Target: corrinoid adenosyltransferase, a bacterial enzyme: MGLFFTGKGDKGSSHIGKKKYPKDSPVVETLGDLDELNSFIGVVKTQVHRASLGKKLEQIQENLFIIQARIAWLMYPKFPSPQITQDKIKTMEKEIDSIEKRIKPERGFIVSGSDSVASWLDMLRAISRRAERRIVKLHKTKPLPQEILAYLNRLSSYLYALARLEVAQSKKKEKHPSYQ
Starting antibody Fv, heavy then light chain, each numbered sequentially: VH: QVQLQQSDAELVKPGASVKISCKASGYDFTSLSMHWVKQKPEQGLEWIGYINTYKGTAKYNEKFKGKATLTADKSSSTAYMQLNSLTSEDSAVYFCKMFIVDYWGQGTTLTVSS VL: DIVMTQSQKFMSTSLGNRVSVTCKASQNIYRFLAWFQQKPGQSPKTLIYSASIRHSGVPDRFTGSGSGTDFTLTINNVQSEDLAEYFCQQFRPGSNTFGGGTKLEIK

A model of the two together, with the target as the first chain:
Amino acid sequence: MGLFFTGKGDKGSSHIGKKKYPKDSPVVETLGDLDELNSFIGVVKTQVHRASLGKKLEQIQENLFIIQARIAWLMYPKFPSPQITQDKIKTMEKEIDSIEKRIKPERGFIVSGSDSVASWLDMLRAISRRAERRIVKLHKTKPLPQEILAYLNRLSSYLYALARLEVAQSKKKEKHPSYQ
Amino acid sequence: QVQLQQSDAELVKPGASVKISCKASGYDFTSLSMHWVKQKPEQGLEWIGYINTYKGTAKYNEKFKGKATLTADKSSSTAYMQLNSLTSEDSAVYFCKMFIVDYWGQGTTLTVSS
Amino acid sequence: DIVMTQSQKFMSTSLGNRVSVTCKASQNIYRFLAWFQQKPGQSPKTLIYSASIRHSGVPDRFTGSGSGTDFTLTINNVQSEDLAEYFCQQFRPGSNTFGGGTKLEIK
């Protein structure tokens, strides 16, 4: 019996998968936080218009669906489920490295939270860190595959890198005539 | 930095139309949707809708369908809201804003009076 | 429609005190909630998003809490510049509504 949560802001918490859950169980809370993160990514996708970023956000959503399905399966192992694989983590690591090589870190500065698209990515980063803390807490009582922990840990770094990239691209487009 | 500069206050007669502008600077105008919000004294804030500044398509709060029309001009980095068939109920301050966590325009006061 | 209720229209306090502004949703909005500050004669600005996450540059004396239907903005060590109106907004996919606002006055 697939007790799979949807990632699209479904409010049927008491009827998800035709099975009721205690609202305060660690599994339900973890799946809820992941569903919330996935739904926030969906909101950001409707608002950002750079196609390459939208595609990256969609890939994150697909990987989060896999993680949610796997967590549900580990608690209720009635059906096969996909697993998040190490290559998904390595893909994020390669993209982070590529971004870091393309932009020069500014000494003493961090990504501004007041920039347009970068502000949304900073929000997603903060939400992903909140979800990661929930996963770490669940792991203490119900051990999870290491790839799930690694993915969520790397995801916050990836969102940071994407926000940095957006600031760099925005500065390029914001150039004004020289003042000197 | 990011700035949203709105057009000046308007005083108009009932039944007329008005077009409020919101000029964006300091970011790529086509990278994000532009939202519009109505504020009346003592009644708080109402979301009107947003415009996809790249595609030119809009989404509306049902309450404002037929009242508001949202458009965008990529070449001038300017979003517009036209309000039709004005009544005293349309007297308010109108804001353009980027999404939840970003900038608001300074507001445009609309007074509908005979 | 999801109705957002801020039952306290006005609040008075003294400098250094702690105040709490409440916001109640008519149905579950999870943590799709933001808090805004609007000072007299100014545009609103974001304080808190996702119920509890401070926007960049917001002092840590502002904290948000809650999920589901009941939400609170807490201001610790109230300062004179905190004289403002505070609004909540829900933004669940497909809907956007605001609370009626709470004006904070400082004695």
Every structure, contact and binding outcome below was computed by a structure prediction model that scores interfaces; none was measured in a laboratory.

## Mutant 1: heavy-chain tyrosine 27 to asparagine

The predicted effect of heavy-chain tyrosine 27 to asparagine on binding was detrimental, so the starting design remained the incumbent. This residue sits in CDR-H1, the heavy chain's first binding loop. Tyr27 had rested against the target's Ser116, at the start of a helix. Asn27 lost that contact and only brushed the target's Ser170 and Glu174, although heavy-chain Leu32 gained packing against the target's Gln47. A likely reason is that asparagine, smaller and without an aromatic ring, could not replace the surface tyrosine had offered.

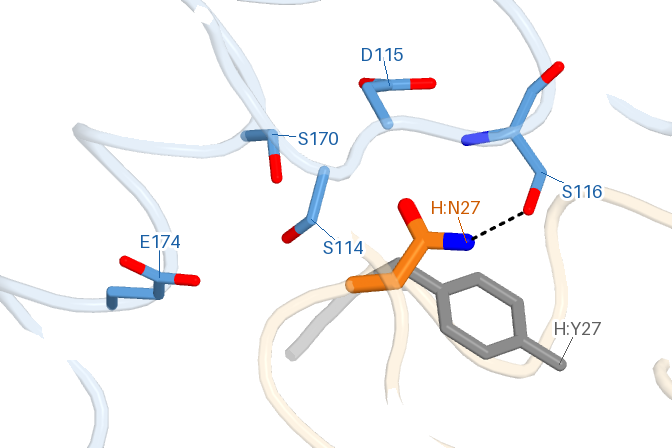
Heavy-chain tyrosine 27 (gray) mutated to asparagine (orange), with target residues Ser114, Asp115, Ser116, Ser170 and Glu174 in blue. These views use one predicted model apiece and draw its polar contacts as dashes; the discussion ignores those that don't recur across predictions.

## Mutant 2: heavy-chain phenylalanine 99 to serine

The binder bearing heavy-chain phenylalanine 99 to serine was predicted to engage the target about as tightly as the incumbent, which was kept. Position 99 lies in CDR-H3. Phe99 had packed against the target's Val43, Gln47 and Trp120, all on helices; Ser99 kept only Trp120. Heavy-chain Val101 also lost its contact with the target's Ser119, and light-chain Ser50 its contact with Ile127. In exchange, heavy-chain Asp28 formed a salt bridge with the target's Arg50, while heavy-chain Ser33 and Ile100 each packed on Gln47. These gains may have offset the loss of the large aromatic side chain.

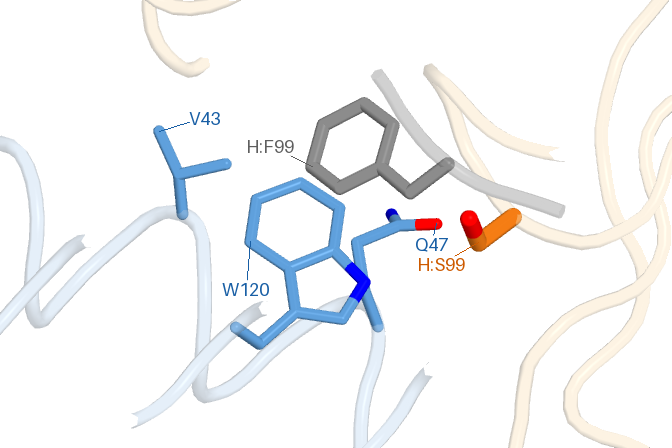
Heavy-chain phenylalanine 99 mutated to serine, shown with target residues Val43, Gln47 and Trp120.

## Mutant 3: heavy-chain glycine 26 to asparagine

The model suggested that heavy-chain glycine 26 to asparagine left affinity for the target about where it was, and the incumbent stood. Gly26, at the edge of CDR-H1, had made only slight contact with the target's Ser170 and Glu174. Asn26 still grazed Glu174 but no longer reached Ser170. With so little contact before or after, the mutation probably had little to change: the added side chain was polar but uncharged, and found no firm partner.

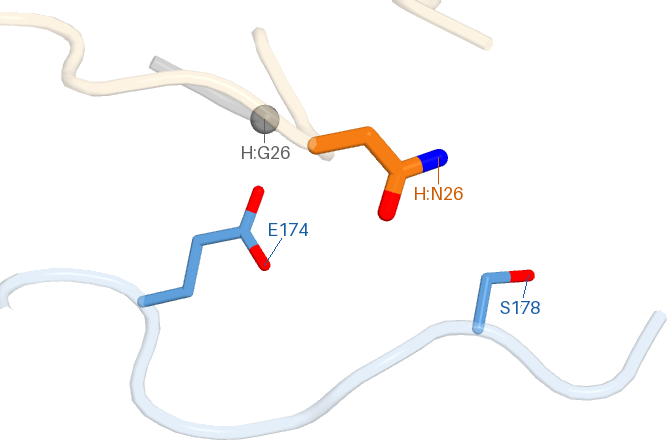
Heavy-chain glycine 26 mutated to asparagine, shown with target residues Glu174 and Ser178.

## Mutant 4: heavy-chain serine 31 to leucine and leucine 32 to valine

The predicted effect of pairing heavy-chain serine 31 to leucine with leucine 32 to valine was favorable, and this mutant became the incumbent. Both positions are in CDR-H1. Ser31 had joined the target's His49 through a backbone-to-backbone hydrogen bond. Leu31 kept that bond and added packing against the target's Arg50 and Val117. Next door, Leu32 had packed on Val48, Ser116 and Val117, whereas the smaller Val32 made only light contact with Gln47, His49, Ser116, Val117 and Trp120. Heavy-chain Ser33 also gained packing on Gln47. The larger nonpolar side chain at 31 may have helped, but the two mutations were not tested apart.

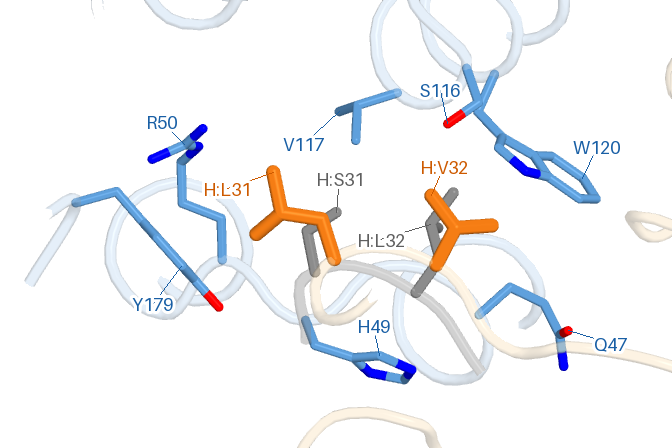
Heavy-chain serine 31 mutated to leucine and leucine 32 to valine, shown with target residues Gln47, His49, Arg50, Ser116, Val117, Trp120 and Tyr179.

## Mutant 5: heavy-chain serine 33 to tyrosine and tyrosine 103 to asparagine

The binder bearing heavy-chain serine 33 to tyrosine and tyrosine 103 to asparagine was predicted to engage the target far less tightly than the incumbent, which was retained. In CDR-H1, Ser33 had packed on the target's Gln47 and shared a backbone-to-backbone hydrogen bond with it; its backbone and its side chain each also bonded to His49. In CDR-H3, the side chain of Tyr103 had hydrogen-bonded to the backbone of the target's Gly113 and packed on Gly113 and Ser116. The model could not place the mutant reliably, so its new contacts cannot be read. Tyrosine's bulk at the closely engaged position 33 is one possible cause, but the loss of Tyr103 could be another.

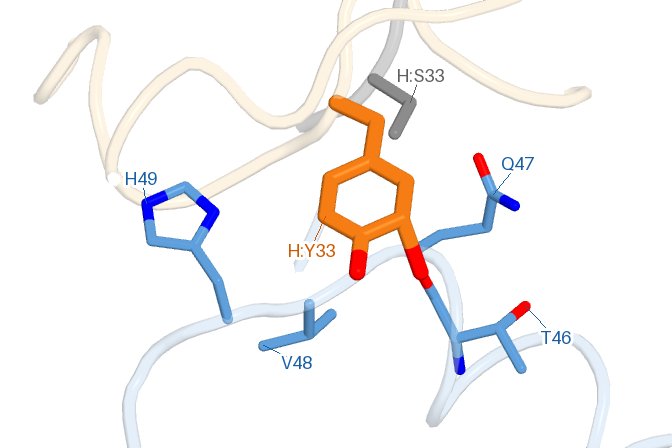
Heavy-chain serine 33 mutated to tyrosine, shown with target residues Thr46, Gln47, Val48 and His49.

## Mutant 6: heavy-chain isoleucine 100 to leucine and light-chain serine 56 to tyrosine

The model suggested that heavy-chain isoleucine 100 to leucine, together with light-chain serine 56 to tyrosine, left affinity for the target higher than before, and both mutations were carried forward in a new incumbent. In CDR-H3, Ile100 had packed on the target's Met123; Leu100 reached both Met123 and Phe40. In CDR-L2, neither Ser56 nor Tyr56 held a steady contact with the target. Elsewhere, heavy-chain Val101 gained packing on Ser116, and the Tyr103 side chain added hydrogen bonds to the backbones of Ser114 and Asp115. Leucine's different branching may suit this nonpolar patch better, though the pairing leaves its share of the gain unproven.

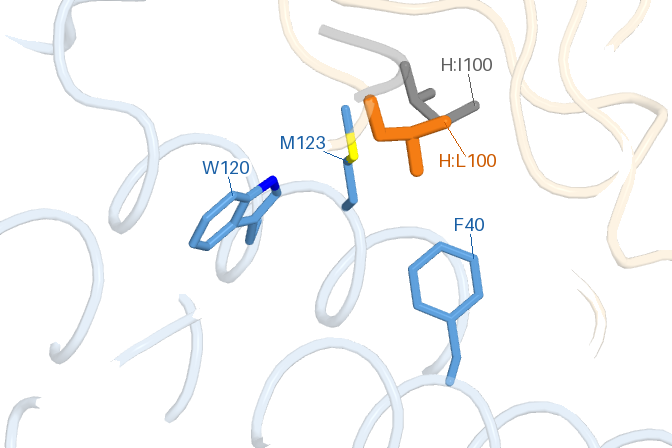
Heavy-chain isoleucine 100 mutated to leucine, shown with target residues Phe40, Trp120 and Met123.

## Mutant 7: heavy-chain asparagine 52 to tryptophan and light-chain serine 50 to glutamate

The predicted effect of heavy-chain asparagine 52 to tryptophan with light-chain serine 50 to glutamate was strongly detrimental, and the incumbent was unchanged. In CDR-H2, Asn52 had packed on the target's His49. In CDR-L2, Ser50 had packed on Ile127 and hydrogen-bonded to Arg130 through both its backbone and its side chain. No dependable arrangement emerged for the mutant, so neither replacement's contacts can be described. Tryptophan's much greater size may have been hard to accommodate. Charge alone does not explain the result, since glutamate should attract Arg130, and the two mutations cannot be separated.

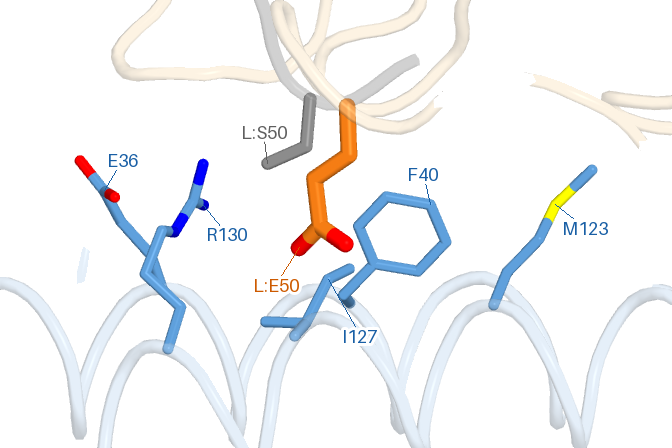
Light-chain serine 50 mutated to glutamate, with the variant laid onto the earlier design's pose and target residues Glu36, Phe40, Met123, Ile127 and Arg130 shown.

## Mutant 8: heavy-chain phenylalanine 99 to tryptophan and light-chain proline 93 to alanine

The binder bearing heavy-chain phenylalanine 99 to tryptophan and light-chain proline 93 to alanine was predicted to engage the target about as tightly as the incumbent, which kept its place. Trp99 preserved the CDR-H3 packing on the target's Val43, Gln47 and Trp120, along with the backbone hydrogen bond to Trp120, and added Phe40 and Val44. In CDR-L3, Pro93 had packed on Val43, which Ala93 only grazed. Light-chain Tyr30 gained a hydrogen bond to Asp35, and light-chain Phe32 packed on Glu36. Against that, heavy-chain Tyr103 lost its bond to the Asp115 backbone and its packing on Ser116, and light-chain Ile53 lost Ile127. The larger aromatic ring's extra contacts may have been cancelled by these losses.

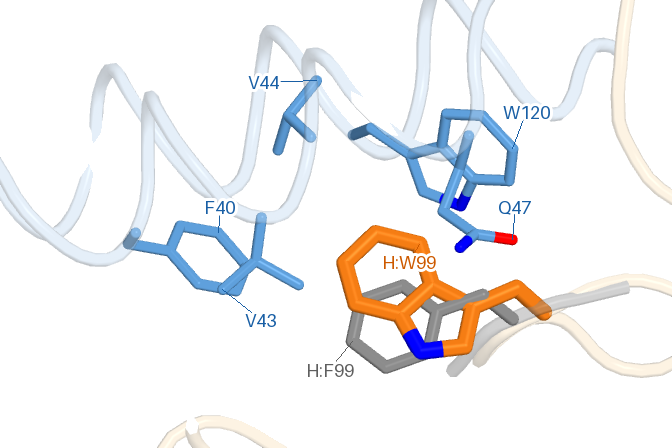
Heavy-chain phenylalanine 99 mutated to tryptophan, shown with target residues Phe40, Val43, Val44, Gln47 and Trp120.

## Mutant 9: light-chain tyrosine 49 to tryptophan and arginine 92 to lysine

The model suggested that light-chain tyrosine 49 to tryptophan and arginine 92 to lysine left affinity for the target about where it was; the incumbent remained. Tyr49, a framework residue, had packed on the target's Met123 and Ile127, while Trp49 kept only Met123. In CDR-L3, neither Arg92 nor Lys92 touched the target steadily. The backbone of light-chain Arg31 gained a hydrogen bond to Glu36. Both replacements were conservative, one keeping an aromatic ring and the other a positive charge, which may be why little changed.

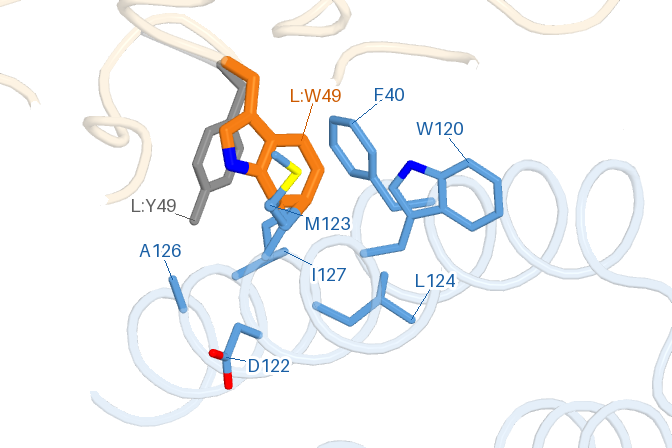
Light-chain tyrosine 49 mutated to tryptophan, shown with target residues Phe40, Trp120, Asp122, Met123, Leu124, Ala126 and Ile127.

## Mutant 10: heavy-chain leucine 31 to phenylalanine and light-chain tyrosine 49 to glutamine

The predicted effect of heavy-chain leucine 31 to phenylalanine with light-chain tyrosine 49 to glutamine was detrimental, and the incumbent was kept. Phe31 retained the backbone-to-backbone bond with the target's His49 and the packing on Arg50, but lost Val117. Gln49 kept Met123 and lost Ile127. Light-chain Arg31 gained a backbone hydrogen bond to Glu36, while heavy-chain Tyr103 lost its bond to the Asp115 backbone. The contacts do not settle the cause: Trp49 had also given up Ile127, without a predicted penalty.

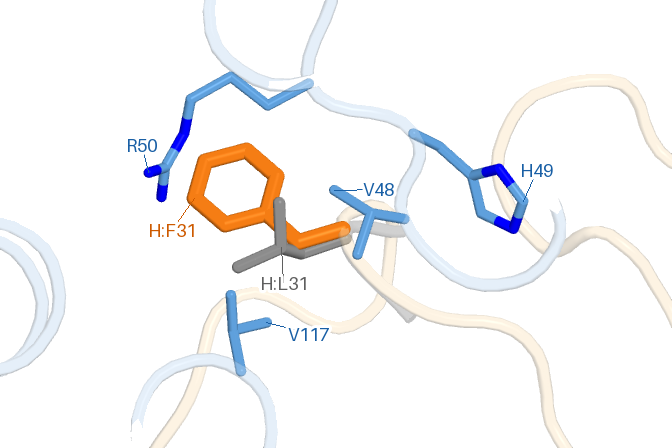
Heavy-chain leucine 31 mutated to phenylalanine, shown with target residues Val48, His49, Arg50 and Val117.

## Mutant 11: light-chain arginine 31 to leucine and tyrosine 49 to arginine

The binder bearing light-chain arginine 31 to leucine and tyrosine 49 to arginine was predicted to engage the target about as tightly as the incumbent, which stayed in place. In CDR-L1, Arg31 had formed salt bridges with the target's Asp33 and Glu36, but it also sat near the like-charged Arg130 and Arg134. Leu31 packed on Glu36 and made a backbone hydrogen bond to it. Arg49 exchanged Met123 and Ile127 for a hydrogen bond to Ser119 and packing on Trp120. The whole binder shifted: heavy-chain Val2 gained Ser114, and Ser33 and Tyr50 gained contacts with Gln47, while Val32 lost Trp120 and Phe99 lost Val43 and its backbone bond to Trp120. Relief from the like charges may have helped offset the lost salt bridges.

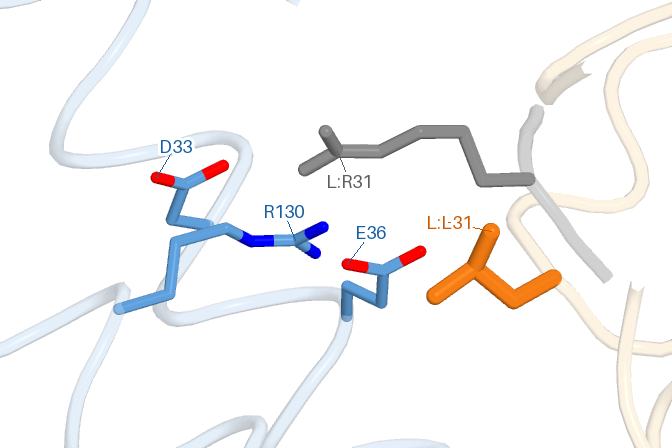
Light-chain arginine 31 mutated to leucine, shown with target residues Asp33, Glu36 and Arg130.

## Mutant 12: heavy-chain valine 32 to tyrosine and light-chain arginine 31 to glycine

The model suggested that heavy-chain valine 32 to tyrosine and light-chain arginine 31 to glycine left affinity for the target far lower than before, so the incumbent held. Val32 had packed on the target's Trp120. Tyr32 touched more, packing on Val48, Val117, Trp120 and Glu166 and hydrogen-bonding to Glu166. Light-chain Gly31, however, lost both salt bridges and merely skimmed Glu36. The binder shifted again, costing heavy-chain Leu31 its contact with Val117, Val101 its contact with Ser116, and Tyr103 its bond to the Gly113 backbone. Glycine offers neither charge nor bulk, which may have contributed, but Tyr32 could equally have forced the shift.

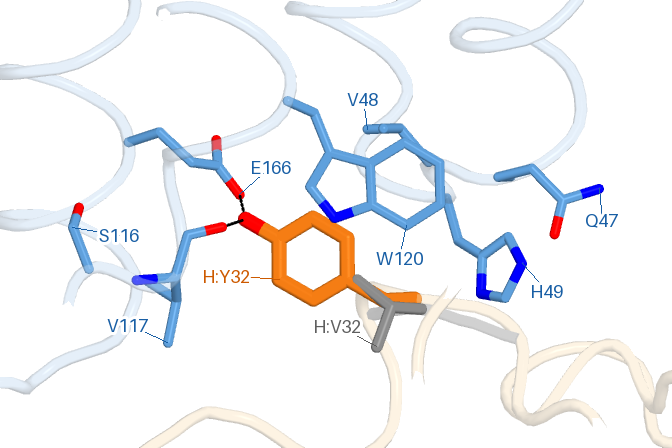
Heavy-chain valine 32 mutated to tyrosine, shown with target residues Gln47, Val48, His49, Ser116, Val117, Trp120 and Glu166.

## Mutant 13: heavy-chain methionine 98 to serine and leucine 100 to valine

The predicted effect of heavy-chain methionine 98 to serine with leucine 100 to valine was detrimental, and the incumbent was not replaced. Both residues are in CDR-H3. Met98 had packed on the target's Ser116, and Leu100 on Phe40 and Met123; neither Ser98 nor Val100 held a steady contact. As the binder shifted, heavy-chain Val32 lost Trp120, Ser33 lost its packing on Gln47, and Tyr103 lost its bond to the Ser114 backbone. Gains by heavy-chain Leu31 on Val48, and by light-chain Tyr30 and Arg31 through hydrogen bonds to Asp35 and Glu36, did not make up the difference. The shorter side chains probably left the nonpolar patch poorly covered.

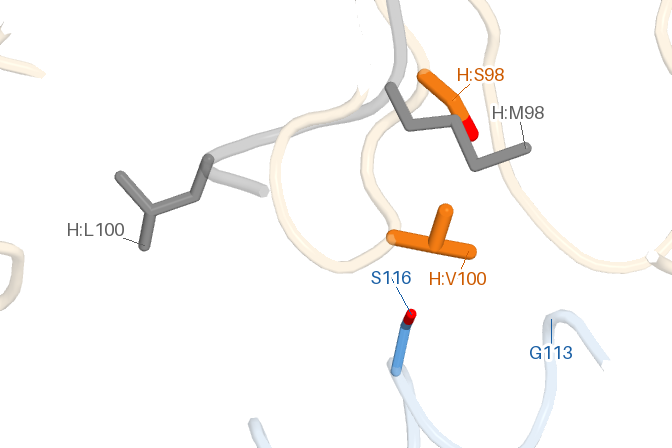
Heavy-chain methionine 98 mutated to serine and leucine 100 to valine, with the old binder laid onto the new pose and target residues Gly113 and Ser116 shown.

## Mutant 14: heavy-chain serine 33 to alanine

The binder bearing heavy-chain serine 33 to alanine was predicted to engage the target more tightly than the incumbent, and it took over that role. Ala33 kept the backbone-to-backbone bond with the target's Gln47, the packing on Gln47 and the backbone hydrogen bond to His49. Only the serine side chain's own bond to His49 disappeared. The backbone of heavy-chain Thr53 gained a bond to His49, while Leu31 lost Val117 and Val101 lost Ser116. Serine's polar hydroxyl may have cost more to bury than its hydrogen bond returned.

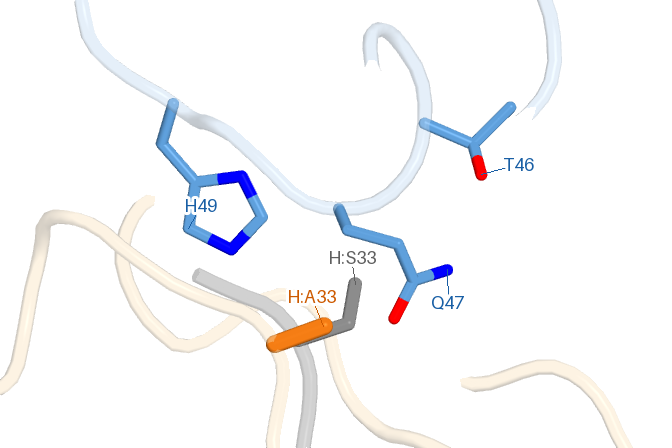
Heavy-chain serine 33 mutated to alanine, shown with target residues Thr46, Gln47 and His49.

## The final design

The last mutant is the best design overall, with predicted binding far better than the starting design's. It carries heavy-chain Leu31, Val32, Ala33 and Leu100, and light-chain Tyr56.

Final antibody Fv, heavy then light chain: VH: QVQLQQSDAELVKPGASVKISCKASGYDFTLVAMHWVKQKPEQGLEWIGYINTYKGTAKYNEKFKGKATLTADKSSSTAYMQLNSLTSEDSAVYFCKMFLVDYWGQGTTLTVSS VL: DIVMTQSQKFMSTSLGNRVSVTCKASQNIYRFLAWFQQKPGQSPKTLIYSASIRHYGVPDRFTGSGSGTDFTLTINNVQSEDLAEYFCQQFRPGSNTFGGGTKLEIK

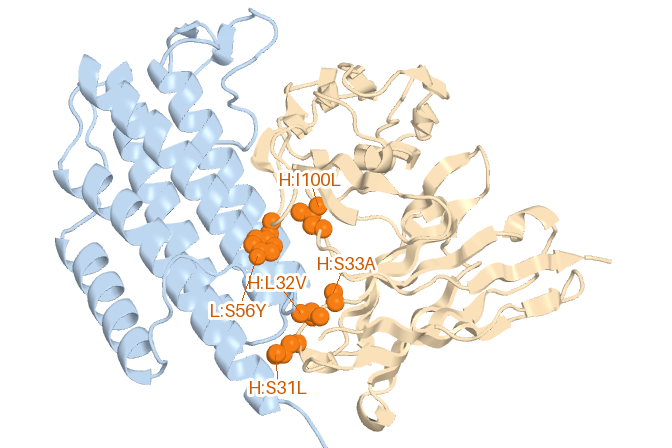
The whole final complex, with the target in pale blue, the binder in pale orange and the side chains that differ from the start as orange spheres.

## What this target wants from a binder

The predictions favor a small, nonpolar residue at heavy-chain 33, against the target's Gln47 and His49. Alanine's advantage there was isolated; tyrosine appeared only in a failed pair. Beside it, leucine at 31 and valine at 32 came in together with a gain, while phenylalanine at 31 and tyrosine at 32 each belonged to losing pairs. Tyrosine at 27 is worth keeping, since asparagine alone weakened predicted binding.

In CDR-H3, the predictions favor leucine at 100, facing Phe40 and Met123, and methionine at 98, though their replacements were tested jointly. Tyr103 is best left alone: its side chain bonds to the backbone of the Gly113 to Asp115 loop, and its one replacement came in a failed pair. Position 99 looks tolerant, with serine and tryptophan both close to neutral.

On the light chain, Arg31 suits the acidic Asp33 and Glu36, yet leucine was tolerated alongside Arg49; glycine is the riskier choice. Position 49 accepted tryptophan and arginine in neutral pairs, while glutamine appeared in a losing one. Ser50 bonds to Arg130 and is prudent to keep. So is heavy-chain Asn52, because changing both together was strongly unfavorable.

Above all, avoid adding bulk where CDR-H1 sits close to the target, and avoid trimming the nonpolar side chains of CDR-H3 that cover Phe40 and Met123.